Substitutions in a minibinder against an Actinomycetes DUF402 protein

The target is a DUF402 domain-containing protein from Actinomycetes: MFAAFGFEALGVVVGDMYFIDPVPLAGQETPERGVRLELRLVDRAEPQGSIYAGIPIAFTRPVWRVDLFGSTESPPGTLDRAHHHPRFDGWEPGPRHFVAELSADPLSWLVDQLANPAAVLARAGVDSDLVTEADKTGLAEAASEIVAVVKRMLDGVRDGELAPAPAEPVAAARTGWL

We start from this 63-residue minibinder: MSDDRRPVEVRTEDGRTIITIHAPPDADEAELASLARLGDNLKAIAREFGNDDVRVEIFFPDR

Here is the predicted structure of the unmutated complex.
């Protein structure tokens, strides 16, 4: 499953997935499964053709990522690899950040994060000139709906509705994506 | 409740993910082209997550 929520200069994407790191960190060598949420910038770039081509609108680079993952060697509903990437360097996610509150109650932690978009954006190092008050208000107002989608996807993963793990590792985006 | 729509909504139909983009009732040709590109962008991001079974629909309000 995949979902997207659009605001003015922000967007949220959510998807269930397998993740296989081709160069895994020590102690994290197994494939993982769960739900990824990303806060992304939304760009309305310069026209790239005639006026009939329209203005490109795109979810661009992630600024914050939440991986509600568990090892595929653990029961499907287990989130023993849950973490986030609080601050991207351009397109680079940086290291995994494990947080006790996230591990203990992922959905409550996520609701609280999305309900405080100013704090999330400040931690992510997003320039305040890139976002509007409507972005922050819209995200906070949508927080419960976004987390309800995350919960439905997590329930699906627990119930075995996620597609089988890939036979080969899929390269994580170590460089810019899209 | 004619305005309960989101710019982008997602549902599952027959095991396929359907991404619905709500067009404004007065969307012009350039805005529709922009929404179509957004649909392609979201489909590409879904593929990064490993979801290749995605359909994008542009929904026009009944006005």
């Amino acid at each position: 499953m995949f979902a997207a929520f659009g605001f003015e200069a922000l967007g949220v994407v959510v998807g269930d997935m397998y993740f296989i790191d081709p160069v895994p960190l020590a102690g994290q060598e197994t494939p993982e499964r769960g739900v990824r949420l990303e806060l992304r910038l939304v760009d309305r770039a310069e026209p790239q053709g005639s006026i009939y081509a329209g203005i490109p609108i795109a979810f661009t680079r992630p600024v914050w990522r939440v991986d509600l993952f568990g090892s595929t060697e653990s029961p499907p509903g287990t989130l023993d690899r849950a973490h986030h990437h609080p601050r991207f360097d351009g397109w680079e996610p940086g290291p995994r950040h494990f947080v006790a509150e996230l591990s203990a109650d992922p959905l409550s932690w996520l609701v609280d994060q999305l309900a405080n978009p100013a704090a999330v954006l400040a931690r992510a190092g997003v320039d305040s000139d890139l976002v509007t008050e409507a972005d922050k208000t819209g995200l906070a107002e949508a927080a419960s709906e976004i987390v309800a989608v995350v919960k439905r996807m997590l329930d699906g993963v627990r119930d075995g509705e996620l597609a089988p793990a890939p036979a080969e590792p899929v390269a994580a985006a170590r460089t810019g994506w899209l | 409740m004619s305005d309960d729509r989101r710019p982008v909504e997602v549902r599952t139909e027959d095991g396929r993910t359907i991404i619905t983009i709500h067009a404004p009732p007065d969307a012009d040709e350039a805005e529709l082209a922009s929404l179509a590109r957004l649909g392609d962008n979201l489909k590409a991001i879904a593929r990064e997550f490993g979801n290749d079974d995605v359909r994008v629909e542009i929904f026009f309000p009944d006005r």

All structures and outcomes here come from computation rather than experiment.

1. We begin with I45P, in the binder's helix, where isoleucine rests against target residues F2, V13, R40 and F59. This mutant is predicted to be a worse binder than the starting design. It cannot be placed reliably on the target, probably because proline both disturbs the helix and removes hydrophobic bulk.

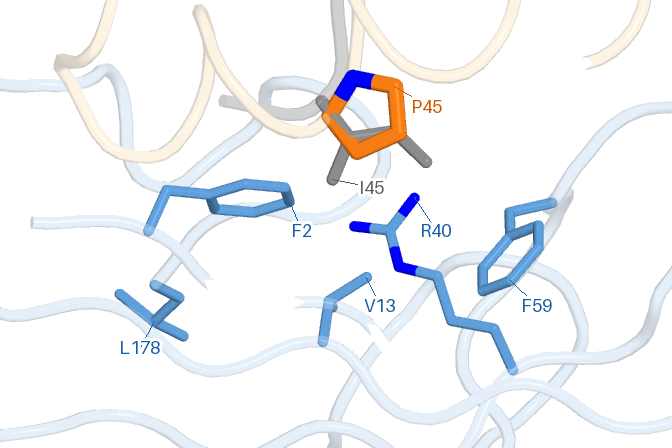
Binder I45P near target F2, V13, R40 and F59, with the old side chain gray, the new one orange and target residues blue. Dashes in these pictures mark polar contacts in a single prediction; the text follows the consensus of the predictions, so the two can differ.

2. One helical turn along, F49H replaces a ring that touches the target's F2, V13, V14, G15, M17, R36 and E38. On this prediction, binding would be much weaker. No dependable bound structure emerges. The smaller, more polar histidine likely suits this largely nonpolar pocket poorly.

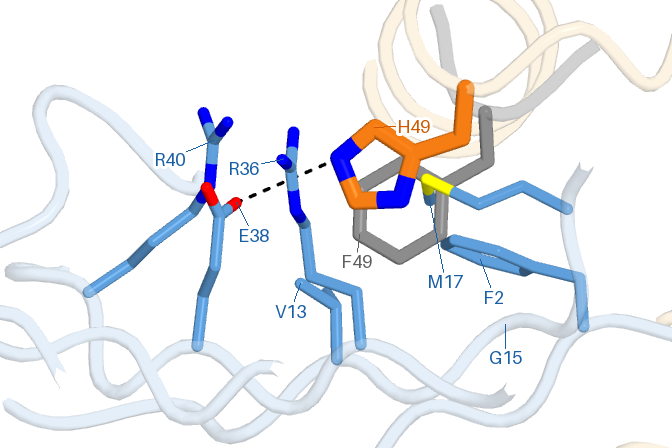
Binder F49H among target F2, V13, M17, R36 and E38.

3. V10P/E48I changes a first-strand valine touching target F2 and A3, and a helix glutamate that pairs with target R40 and touches W177. Computed against the starting design, binding comes out about level. Proline meets target M1, V149, R152 and M153, while isoleucine meets W177 and L178. New packing may offset the lost salt bridge. We keep the starting design.

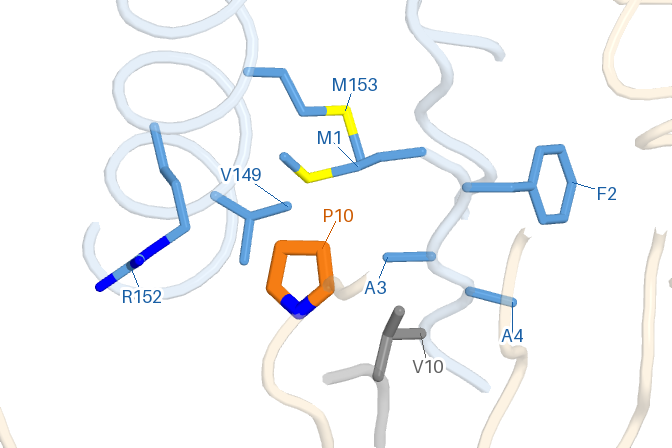
Binder V10P near target M1, F2, A3, V149, R152 and M153.

4. L42I alters a helix leucine lying against target A4 and F59. In this mutant, the binder's predicted hold is stronger. Isoleucine keeps both partners, while binder R6 gains target F7 and A142, and binder P7 gains target G6. The different branching may subtly reseat the binder. This becomes the best design so far.

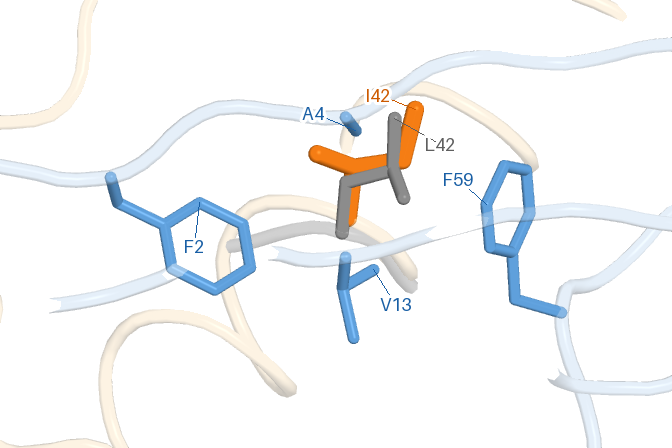
Binder L42I beside target F2, A4, V13 and F59.

5. Next is R6L/S34T. The loop arginine pairs with target E145 and touches F7 and A142; the helix serine hydrogen-bonds to the backbone of target I55 and touches I57. The mutant is modelled as a worse binder than the best design so far. Threonine keeps serine's contacts, but the binder shifts: L6 bonds to the backbone of target G6, binder R5 takes over the salt bridge, and binder P7 and V8 lose packing. That loss may be responsible, though we cannot separate the substitutions.

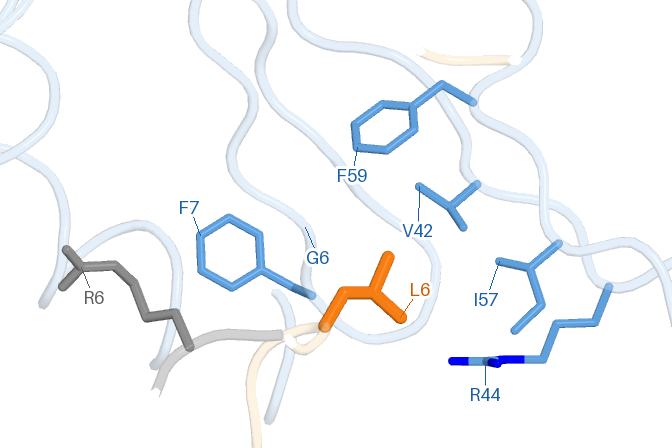
Binder R6L near target G6 and F7, with the old binder laid onto the new pose.

6. S34R puts arginine in place of that same serine beside target I55 and I57. Binding is expected to be much weaker. Arginine touches I55 but loses the hydrogen bond and the I57 contact, and binder P7 leaves target G6. In this setting, the long side chain seems to fit poorly.

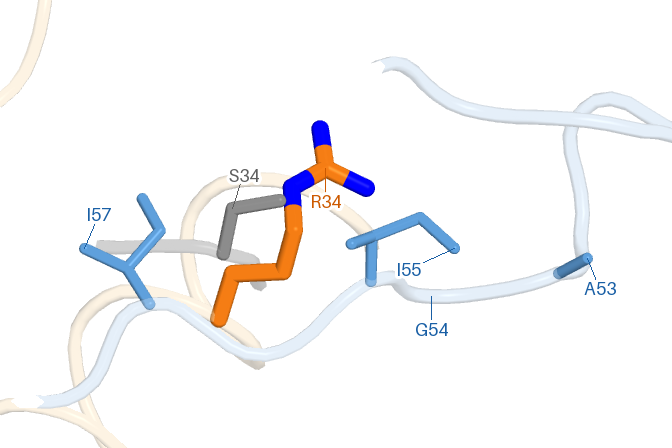
Binder S34R beside target A53, G54, I55 and I57.

7. V8Y changes a first-strand valine that touches target A4 and G6 and pairs backbones with G6. Against the best design so far, the computed effect is strongly negative. Tyrosine contacts target A4, F5 and G6, but the backbone bond disappears, and binder R6 and P7 lose contacts. The ring may be too bulky here.

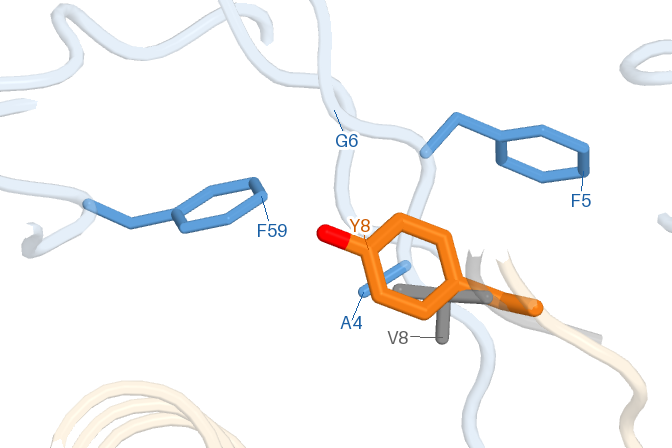
Binder V8Y near target A4, F5, G6 and F59, with the old binder laid onto the new pose.

8. Next door, P7L replaces a proline resting on target G6 and F7. Here the modelled grip on the target is stronger. Leucine makes a backbone-to-backbone hydrogen bond with G6. Proline has a constrained backbone and no amide hydrogen, so replacing it plausibly helps the strands pair. We carry P7L forward with L42I.

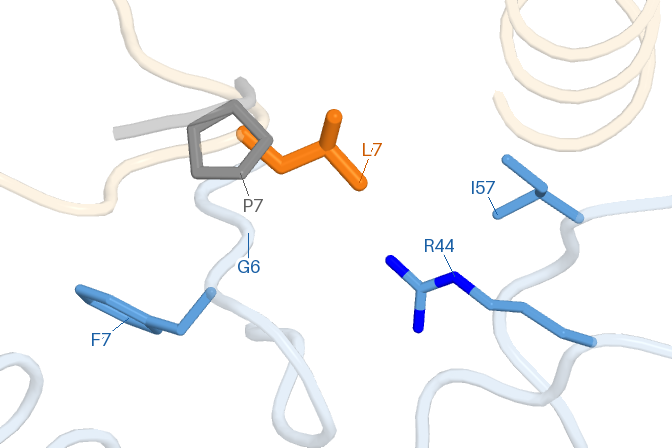
Binder P7L near target G6, F7, R44 and I57.

9. On this background we try S34R again, with serine still bonded to target I55 and touching I57. The mutant is predicted to bind about as well as the best design so far. This time arginine preserves both interactions, and binder R37 gains a bond to the backbone of target G54. Its cost apparently depends on the surrounding design. Serine stays.

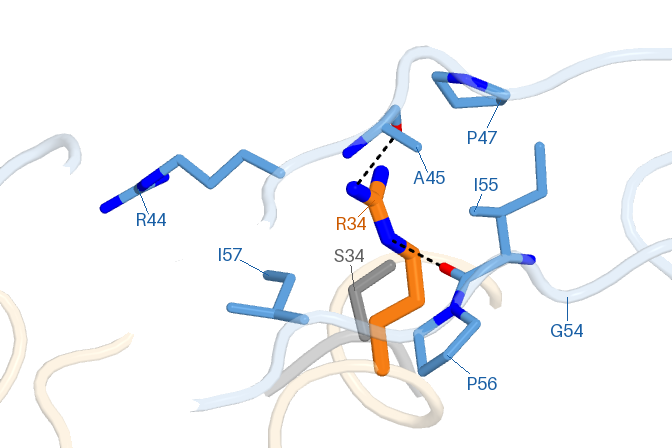
Binder S34R near target G54, I55, P56 and I57.

10. I19F/F49M changes a second-strand isoleucine lying over target F2, A3 and A4, along with the phenylalanine in the pocket around target V13 and M17. On this prediction, binding would be far weaker. There is no trustworthy placement to inspect. Losing the aromatic ring could be responsible, as could crowding at binder position 19.

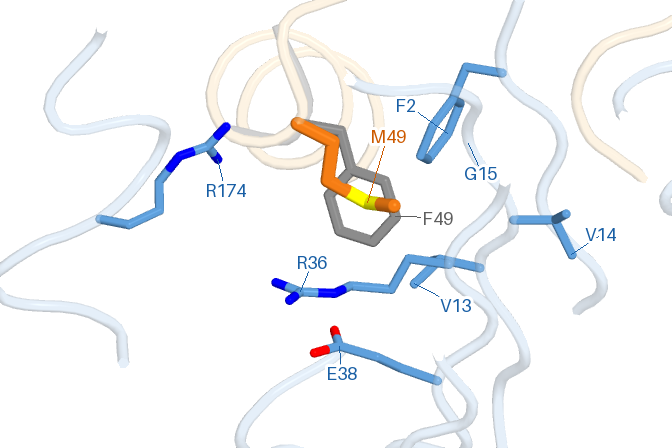
Binder F49M among target F2, V13, V14, G15, R36 and E38.

11. V8F replaces the valine that now touches target A4, F5, G6 and F59 and pairs backbones with G6. Computed against the best design so far, binding falls sharply. Phenylalanine keeps those neighbours but loses the backbone bond, and nearby binder residues lose packing. This suggests that tyrosine's trouble lies in its ring rather than its hydroxyl.

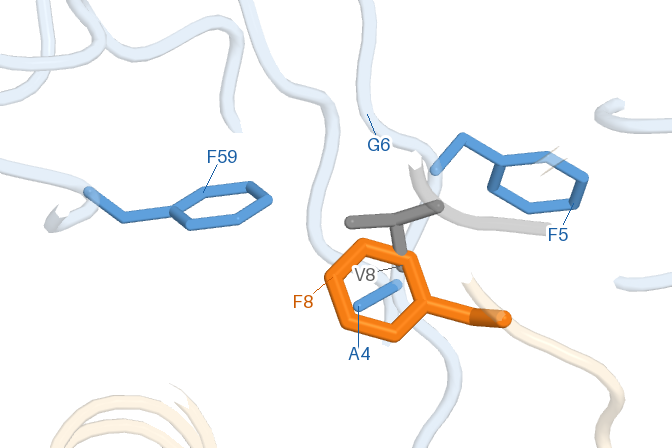
Binder V8F beside target A4, F5, G6 and F59.

12. V8F/V10T combines that substitution with a change to the valine touching target A3 and F5. The predicted hold is much weaker than in the best design so far. Threonine bonds to the backbone of target A4, and binder F8 retains its bond to target G6. A missing bond therefore cannot be the whole story at position 8; bulk remains the likely problem.

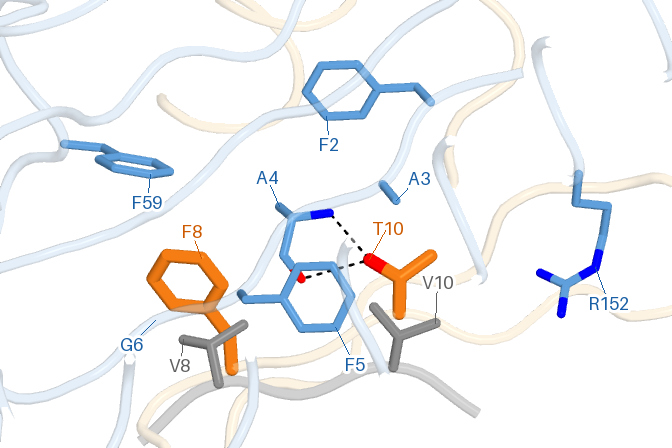
Binder V8F/V10T along target A3, A4, F5, G6 and F59.

13. E29I changes a helix glutamate that only grazes target Y52. We get an equally good predicted binder, more or less. Isoleucine settles against Y52, but this contact may be too peripheral to matter, and the substitution is not kept.

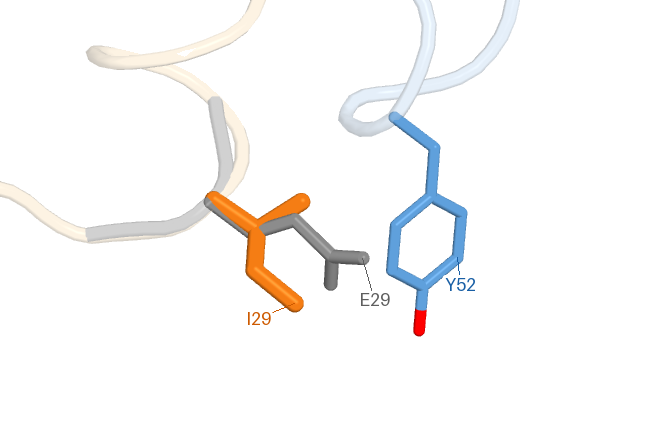
Binder E29I beside target Y52.

14. L7I alters the strand leucine whose backbone bonds to target G6. By this calculation, binding would be weaker. Isoleucine keeps the bond and adds contacts with target F7 and E8, so the contacts do not explain the result. Leucine stays.

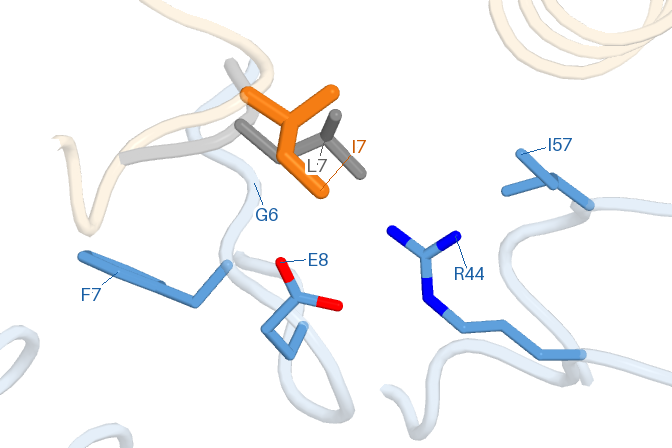
Binder L7I near target G6, F7 and E8.

15. N51Q lengthens a loop asparagine that bonds to the backbones of target M1 and D16 and touches M1 and F2. Against the best design so far, the computed outcome is essentially flat. Glutamine keeps these contacts and adds a bond to D16, while binder I42 loses target A4. Either amide seems to serve, and asparagine remains.

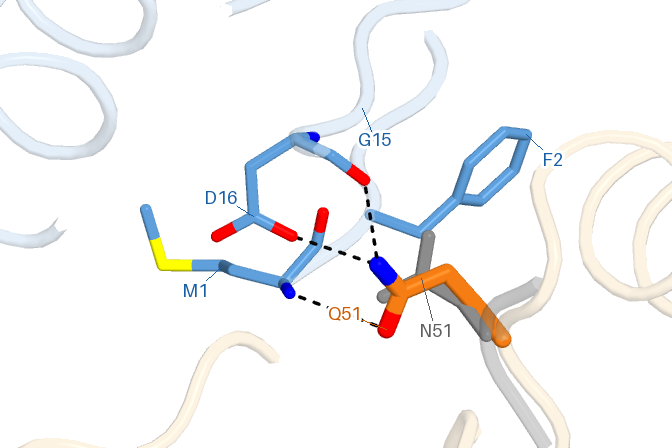
Binder N51Q near target M1, F2, G15 and D16.

16. I19L reshapes the second-strand residue covering target F2, A3 and A4. In this mutant, the modelled hold is weaker. Leucine reaches the same partners, but binder I42 loses target A4. That also happens with N51Q, so isoleucine's shape and preference for strands may be the better explanation. We keep isoleucine.

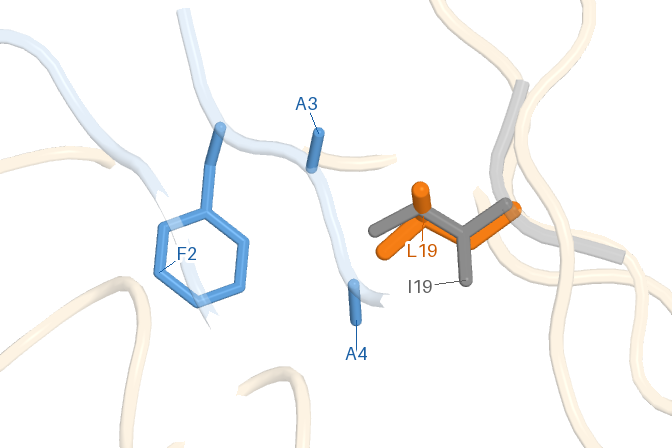
Binder I19L over target F2, A3 and A4.

17. T12Y/T17L replaces threonines on the binder's first and second strands: T12 just brushes target R152, and T17 hydrogen-bonds to it. The mutant is predicted to be a better binder than the best design so far. Tyrosine lies against R152, and leucine against target M1 and A3. Added packing probably outweighs the lost bond, though neither substitution can take the credit alone. Both are kept.

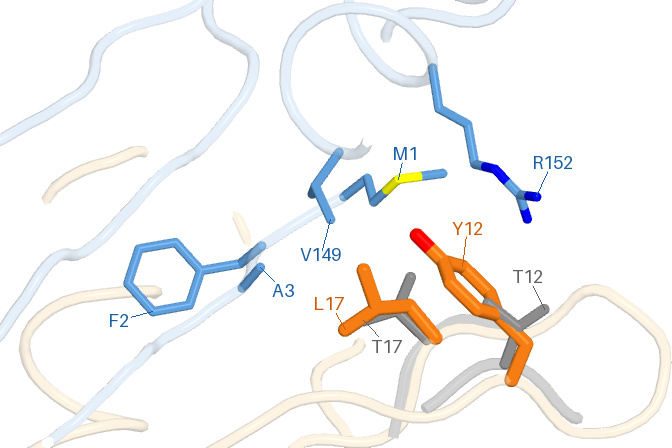
Binder T12Y/T17L near target M1, A3 and R152.

The best design overall is P7L/T12Y/T17L/L42I, predicted to bind far better than the start, with a confidently modelled interface: MSDDRRLVEVRYEDGRLIITIHAPPDADEAELASLARLGDNIKAIAREFGNDDVRVEIFFPDR

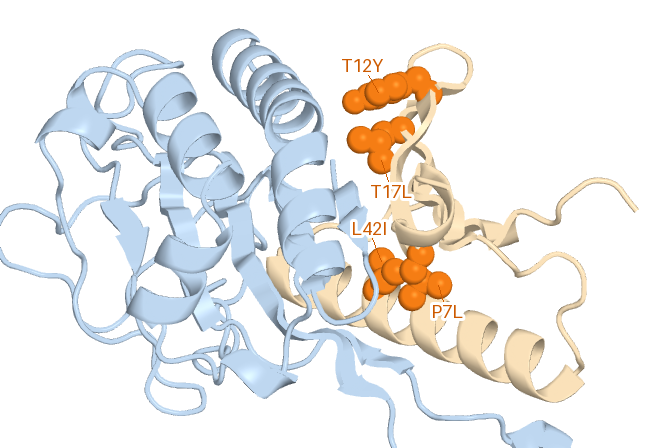
The whole final complex, with the target pale blue, the binder pale orange and side chains that differ from the start as orange spheres.

So what does this target want? The predictions favor a hydrophobic helix face, made of binder L38, I42, I45 and F49, over the target surface around F2, A4, V13 and F59. They prefer isoleucine to leucine at 42, and phenylalanine at 49. Alongside, binder S34, R37 and N41 supply hydrogen bonds to the target's backbone.

They also favor a binder strand that pairs with target G6, with leucine at 7 and a compact valine at 8, backed by isoleucine at 19. Binder R6 offers a positive charge to target E145, while the aromatic Y12 and aliphatic L17 together extend the packing over target R152, M1 and A3.

What the predictions disfavor in the binder is proline at 45, proline or isoleucine at 7, aromatic rings at 8, leucine at 19 and histidine at 49. Arginine at 34 is neutral at best. Extra contacts alone, as at 29 and 51, do not guarantee stronger predicted binding.